Client: What surface does this nanobody cover?

Consultant: A largely hydrophobic patch of strands and adjoining loops on a DUF35 domain-containing protein from Pseudomonadota.

Client: Here is the target: MSTEQPETLPVPPTRLRTPFFMEYPLGLFNGRFSREMRDNGRLMGMVCRHCGFSMLPPQAVCSVCHGENFEDPQWVEMGPEATVAGFMSFNMPFIDTNDLSVQSSAYPVGVLMVDSPGRNAGFLWHYIGETDLSKVHNGMRVRAVFRPEAERKGLMTDILYWEPVRDPATTQGD

And the starting binder: EVQLVESGGGVVQPGGSLRLSCVASRINFALSIFAWYRQTPGNQRDWLATIMYDGEAHYADSVKGRFTVSRDNAKNTVYLQMNSLRPEDTALYYCRDILFDYWGQGTLVTVSS

Consultant: The structures and binding outcomes are all computed, not measured. Each design builds on, and is compared with, the best so far, called the reference. Substitutions are always in the binder, and the residues touched are the target's.

Client: What about phenylalanine in place of Ile33, valine in place of Ile98 and glycine in place of Leu99?

Consultant: Ile33 touches target Phe53, Ile98 grazes Ser63, and Leu99 meets Phe123. Computed binding drops sharply, with no reliable pose. Crowding at 33 or lost packing at 99 could contribute.

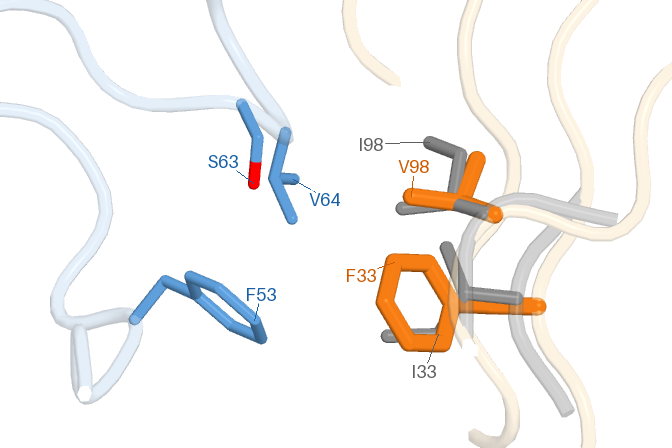
Phenylalanine in place of Ile33 and valine in place of Ile98 near target Phe53 and Ser63, with old side chains gray, new ones orange and target residues blue. Only one of the repeated predictions is pictured each time, with dashes for its possible hydrogen bonds; the text goes by what most predictions agree on, which may be fewer bonds.

Client: Alanine in place of Ile33, glutamine in place of Glu56 and tyrosine in place of Phe100?

Consultant: Ile33 meets target Phe53, Glu56 pairs with Arg119, and Phe100 lies against Val111 and Trp125. This is predicted to weaken binding greatly. No dependable complex emerges, so the cause is unclear.

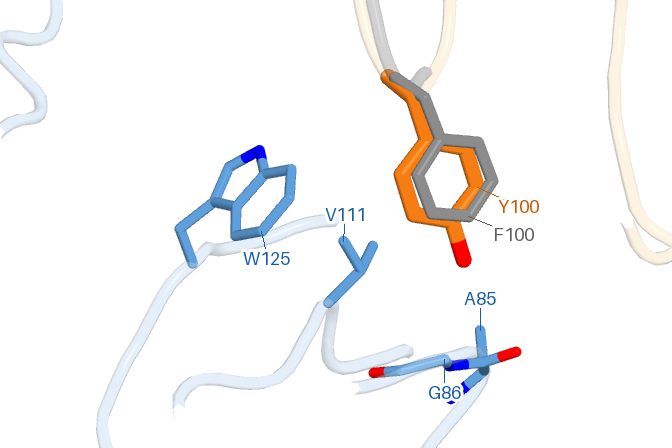
Tyrosine in place of Phe100, near target Val111 and Trp125.

Client: That same tyrosine, with arginine in place of Leu31?

Consultant: Leu31 touches Ala85 and Met113, and Phe100 touches Val111 and Trp125. A much weaker binder is expected. Its placement is uncertain; perhaps these nonpolar surfaces accommodate a charge or hydroxyl poorly.

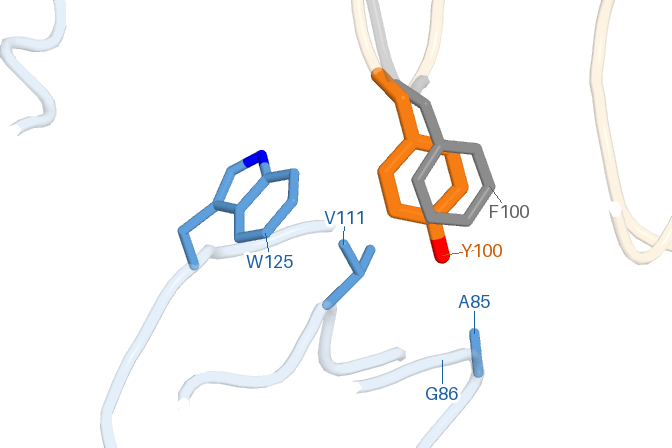
Tyrosine in place of Phe100, beside target Ala85, Val111 and Trp125.

Client: Phenylalanine in place of Tyr53 and asparagine in place of His58?

Consultant: Tyr53 contacts Asn120 and Phe123; His58 contacts Cys51, Val64 and Cys65. The pair is predicted to be very harmful, leaving no trustworthy structure to show why.

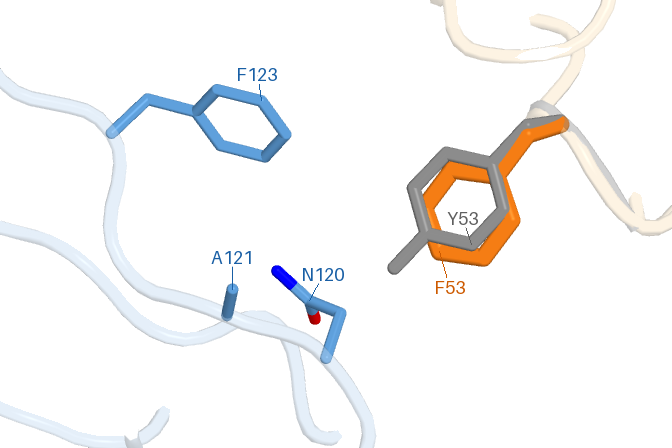
Phenylalanine in place of binder Tyr53, near target Asn120 and Phe123.

Client: Leucine in place of Thr50?

Consultant: Thr50 touches Val64 and hydrogen-bonds to its backbone. Computed binding goes up greatly, making this the reference. Leu50 reaches target Phe53, and the pose shifts: binder Tyr37 takes over the Val64 hydrogen bond, and Asn28 and Leu31 reach Asn138, while Ile33 and Met52 leave target Phe53. Leucine probably suits that aromatic ring better than a short, polar threonine.

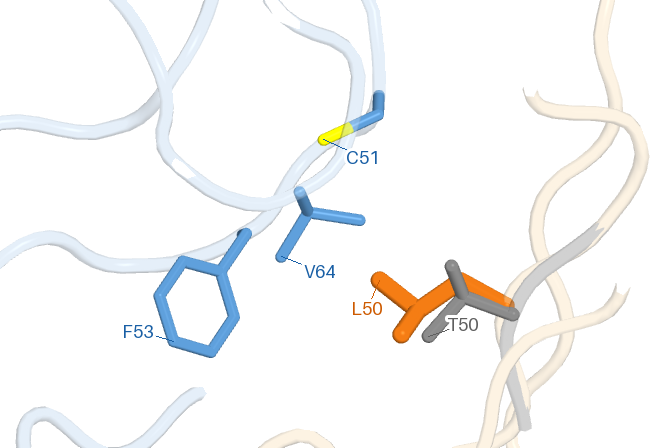
Leucine in place of Thr50, near target Cys51, Phe53 and Val64.

Client: Glutamate in place of both Leu31 and Asp54, and asparagine in place of Arg96?

Consultant: Leu31 touches Ala85, Met113 and Asn138, Asp54 pairs with Arg119, and Arg96 hydrogen-bonds to Ser63's backbone. Computed binding falls steeply, without a credible pose. Charge against a nonpolar surface at 31 is one suspect.

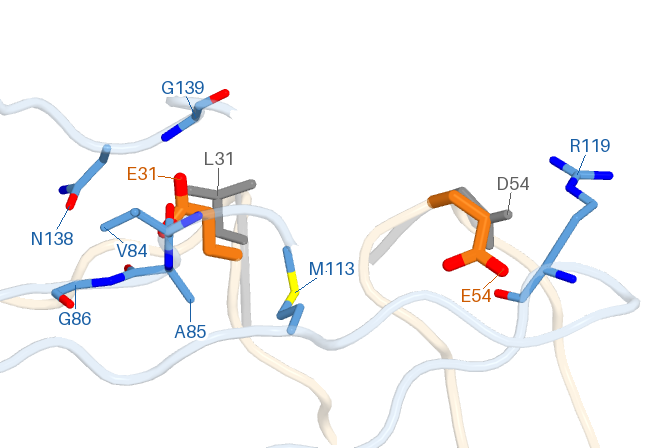
Glutamate in place of Leu31 and Asp54, near target Ala85, Met113 and Arg119.

Client: Glutamate in place of Leu99?

Consultant: Leu99 now rests against Val111 and Phe123. This alone is predicted to be very harmful. The pose is unresolved, but burying a carboxylate there would probably strip away its water without supplying a partner.

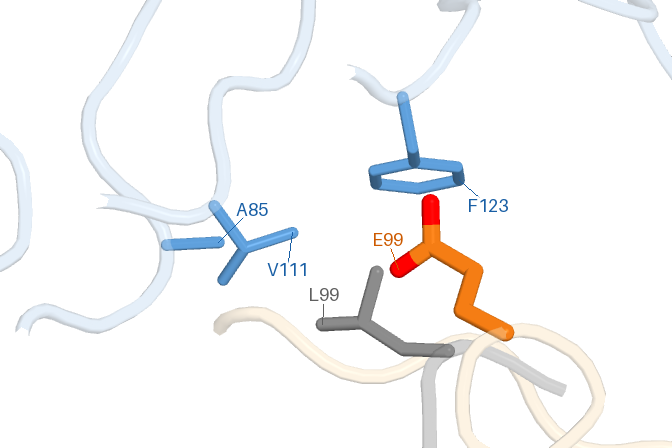
Glutamate in place of Leu99, near target Val111 and Phe123.

Client: Aspartate in place of Asn28, threonine in place of Leu50 and serine in place of Tyr53?

Consultant: The old residues touch target Asn138, Phe53 and Met113, respectively. The design is expected to be a far weaker binder. Asp28 and Ser53 make no lasting contact, and in a shifted pose Thr50 reclaims the Val64 hydrogen bond from Tyr37. Undoing the leucine substitution probably contributes.

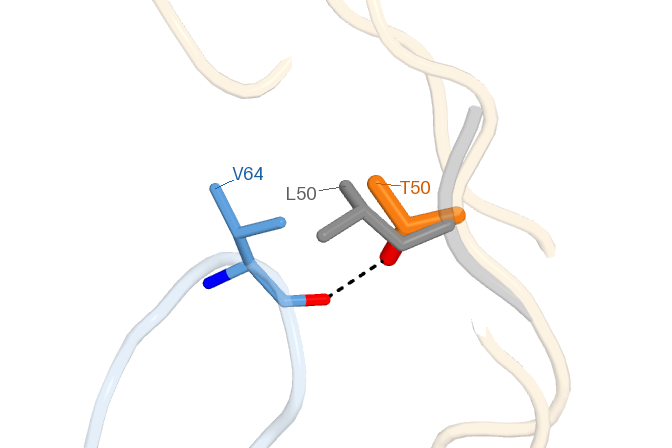
Threonine in place of Leu50, near target Val64.

Client: Asparagine in place of Ile33 and glycine in place of Tyr53?

Consultant: In the reference, Ile33 meets Phe123 and Tyr53 meets Met113. Computed binding goes down sharply, with no convincing placement. Losing hydrophobic cover over those residues may be responsible.

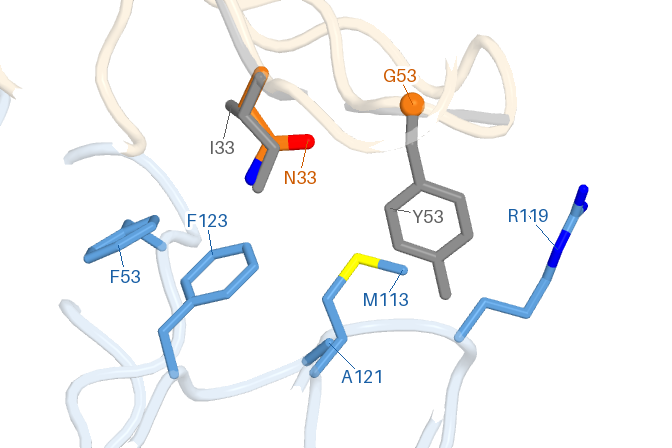
Asparagine in place of Ile33 and glycine in place of Tyr53, near target Met113 and Phe123.

Client: Arginine in place of Leu50, isoleucine in place of Tyr53 and valine in place of Leu99?

Consultant: Leu50 touches target Phe53, Tyr53 touches Met113, and Leu99 touches Val111 and Phe123. Together the substitutions are predicted to weaken binding severely. Without a reliable structure, arginine's charge at a hydrophobic contact is only a plausible cause.

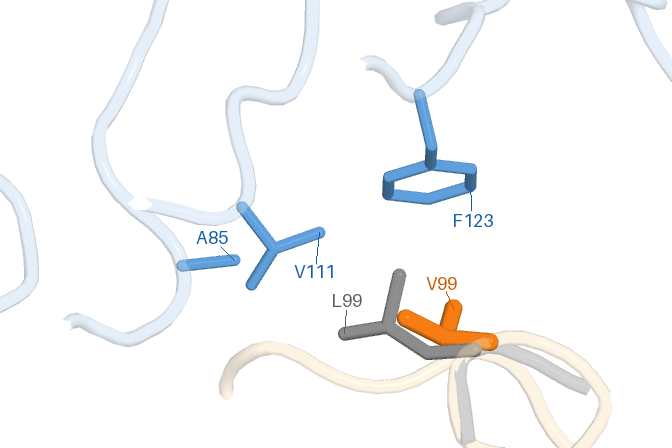
Valine in place of Leu99, near target Val111 and Phe123.

Client: Asparagine in place of Asp54?

Consultant: Asp54 forms a salt bridge with Arg119. The substitution is predicted to be harmless but brings no gain, so the reference stays. Asn54 has no steady partner, suggesting that the bridge adds little.

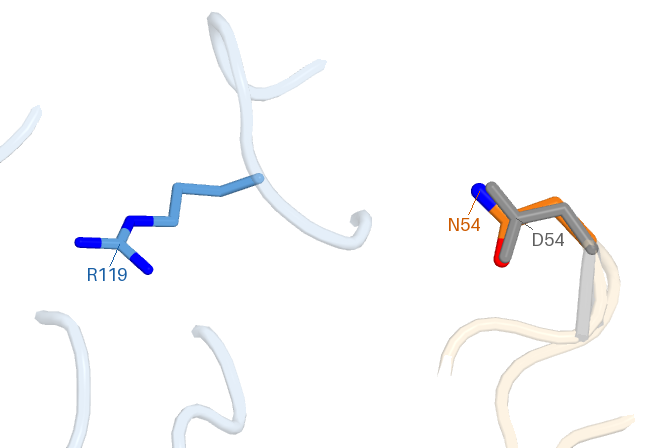
Asparagine in place of Asp54, near target Arg119.

Client: Phenylalanine in place of Leu50, glutamine in place of Met52 and valine in place of Leu99?

Consultant: Leu50 meets target Phe53, Met52 brushes Asn120 and Ala121, and Leu99 meets Val111 and Phe123. Computed binding goes up, and this becomes the reference. Phe50 spans target Cys51, Gly52 and Phe53, Gln52 contacts Asn120, and Val99 contacts Met113 and Phe123. Binder Ile98 also reaches Phe123. Broader packing may explain the gain, though no single substitution can be credited.

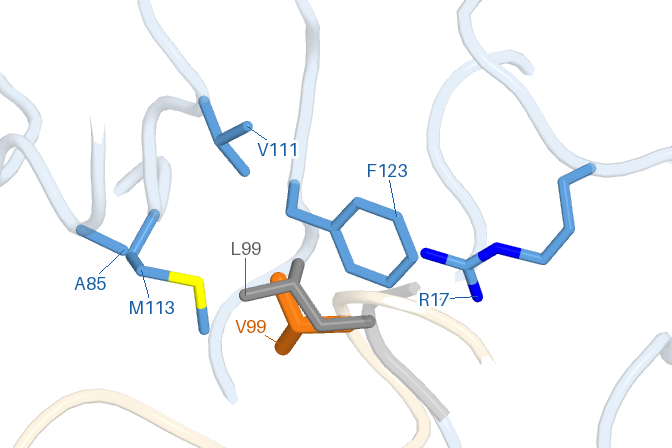
Valine in place of Leu99, near target Val111, Met113 and Phe123.

Client: Serine in place of Tyr53 and lysine in place of Arg96?

Consultant: Tyr53 touches Met113 and Ala121, while Arg96 hydrogen-bonds to Ser63's backbone. The pair is predicted to strengthen binding, and both enter the reference. Ser53 makes no stable contact and Lys96 only grazes Ser63, but binder Ile33 gains target Phe53 and Asn120. Less bulk may let neighbouring residues settle closer.

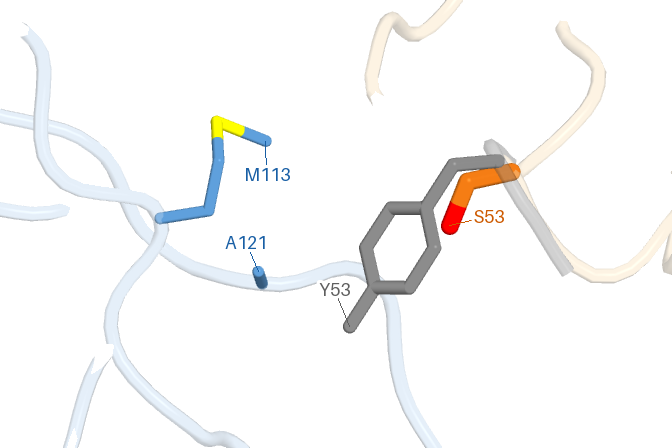
Serine in place of Tyr53, near target Met113 and Ala121.

Client: Glycine in place of Asn28, leucine in place of Phe50 and glutamate in place of Ile98?

Consultant: Asn28 hydrogen-bonds to Ala85's backbone. Phe50 covers target Cys51, Gly52, Phe53 and Val64, and Ile98 covers Phe53, Val64 and Phe123. A much weaker binder is expected, with no dependable pose. Burying charge at 98 could be costly, as could the other losses.

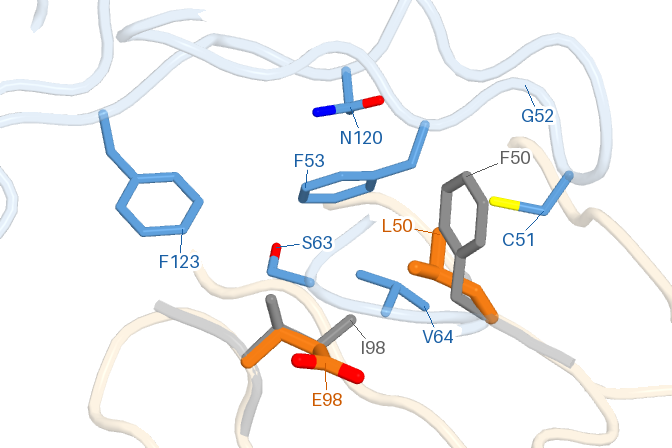
Leucine in place of Phe50 and glutamate in place of Ile98, near target Phe53, Val64 and Phe123.

Client: Tryptophan in place of Gln52 and isoleucine in place of His58?

Consultant: Gln52 hydrogen-bonds to Asn120's backbone, and His58 skims Cys51. Computed binding goes far down. Trp52 lies against Arg119 and Asn120 without that bond, and Ile58 finds no steady partner. The pose shifts, perhaps to accommodate the bulky ring, and Ile33 loses target Phe53.

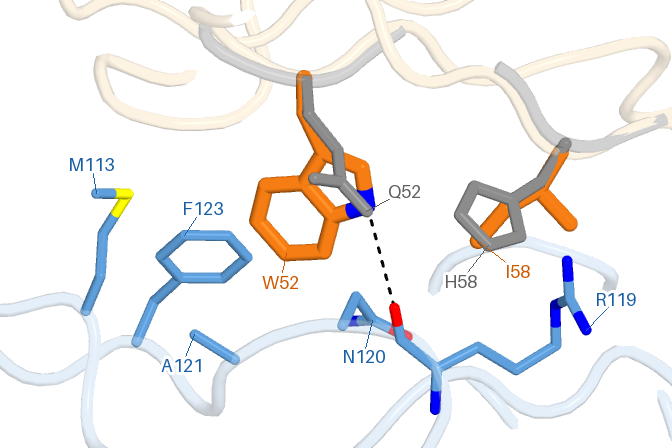
Tryptophan in place of Gln52 and isoleucine in place of His58, with target Arg119 and Asn120.

Client: Alanine in place of Lys96?

Consultant: Lys96 only brushes Ser63. The substitution is predicted to weaken binding. Ala96 makes no lasting contact, and binder Ile98 loses Phe123, so the longer side chain may support that binder loop indirectly.

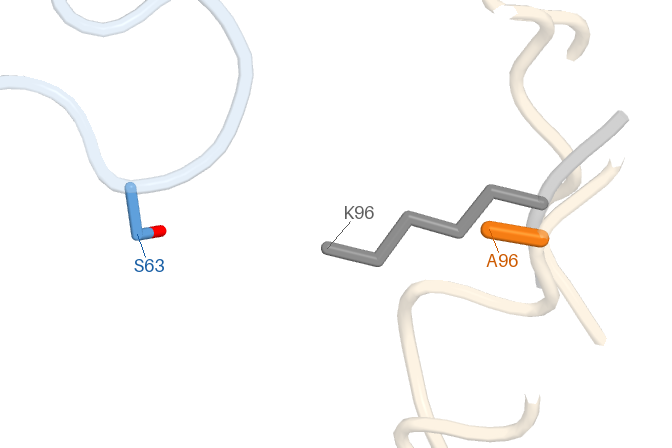
Alanine in place of Lys96, near target Ser63.

Client: Phenylalanine in place of Val99?

Consultant: Val99 sits against Met113 and Phe123. This is predicted to be very harmful. Phe99 touches Val111 and Phe123, but Leu31, Ile33 and Phe50 lose target Thr83, Phe53 and Gly52, respectively. The ring probably takes too much room.

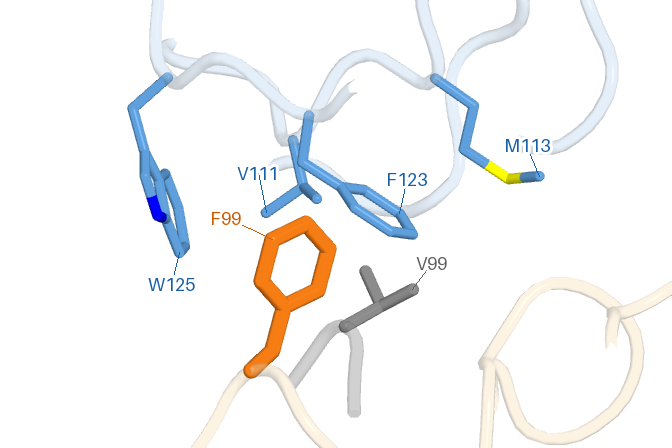
Phenylalanine in place of Val99, near target Val111, Met113 and Phe123.

Client: Methionine in place of Leu31 and phenylalanine in place of Ile98?

Consultant: Leu31 touches Thr83 and Ala85; Ile98 touches target Phe53, Val64 and Phe123. Computed binding drops greatly. Met31 adds Gly139, but Phe98 keeps only Val64, and as the pose shifts Phe100 loses Val111. A rigid ring may fit poorly where isoleucine nestles.

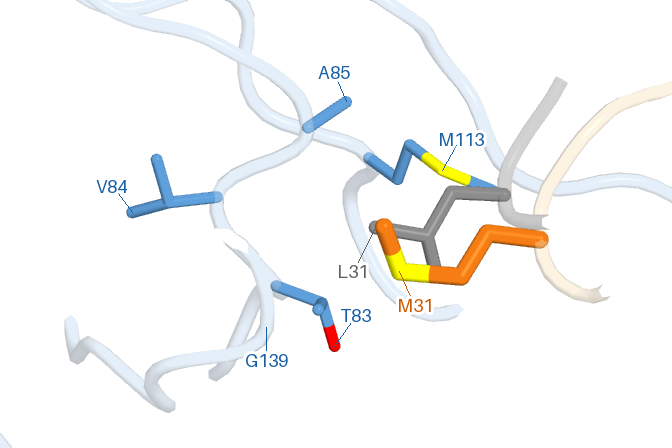
Methionine in place of Leu31, near target Thr83, Ala85 and Gly139.

Client: Which design is best overall?

Consultant: The one carrying Phe50, Gln52, Ser53, Lys96 and Val99. Its interface is confidently modelled, and it is expected to bind far more strongly than the start: EVQLVESGGGVVQPGGSLRLSCVASRINFALSIFAWYRQTPGNQRDWLAFIQSDGEAHYADSVKGRFTVSRDNAKNTVYLQMNSLRPEDTALYYCKDIVFDYWGQGTLVTVSS

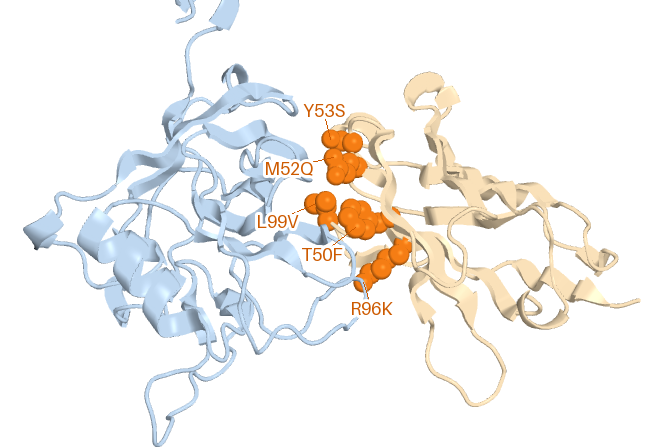
The final complex, with the target pale blue, the binder pale orange and side chains differing from the start as orange spheres.

Client: What does this target want from a binder?

Consultant: The predictions favor closely fitted hydrophobic packing. Position 50 prefers leucine to threonine against target Phe53, and holds phenylalanine in the best design. Branched aliphatic residues at 33, 98 and 99 cover target Phe53, Val64, Met113 and Phe123, while binder Leu31, Trp47 and Phe100 extend the patch. Binder Asn28, Tyr37 and Gln52 add hydrogen bonds to the target backbone.

They also favor lysine over alanine at 96, accept serine at 53 alongside that lysine, and place little value on Asp54's salt bridge. They disfavor glutamate or phenylalanine at 99. Less certainly, since those substitutions come in combinations, they disfavor charge at 31, 50 and 98 and large rings at 52 and 98.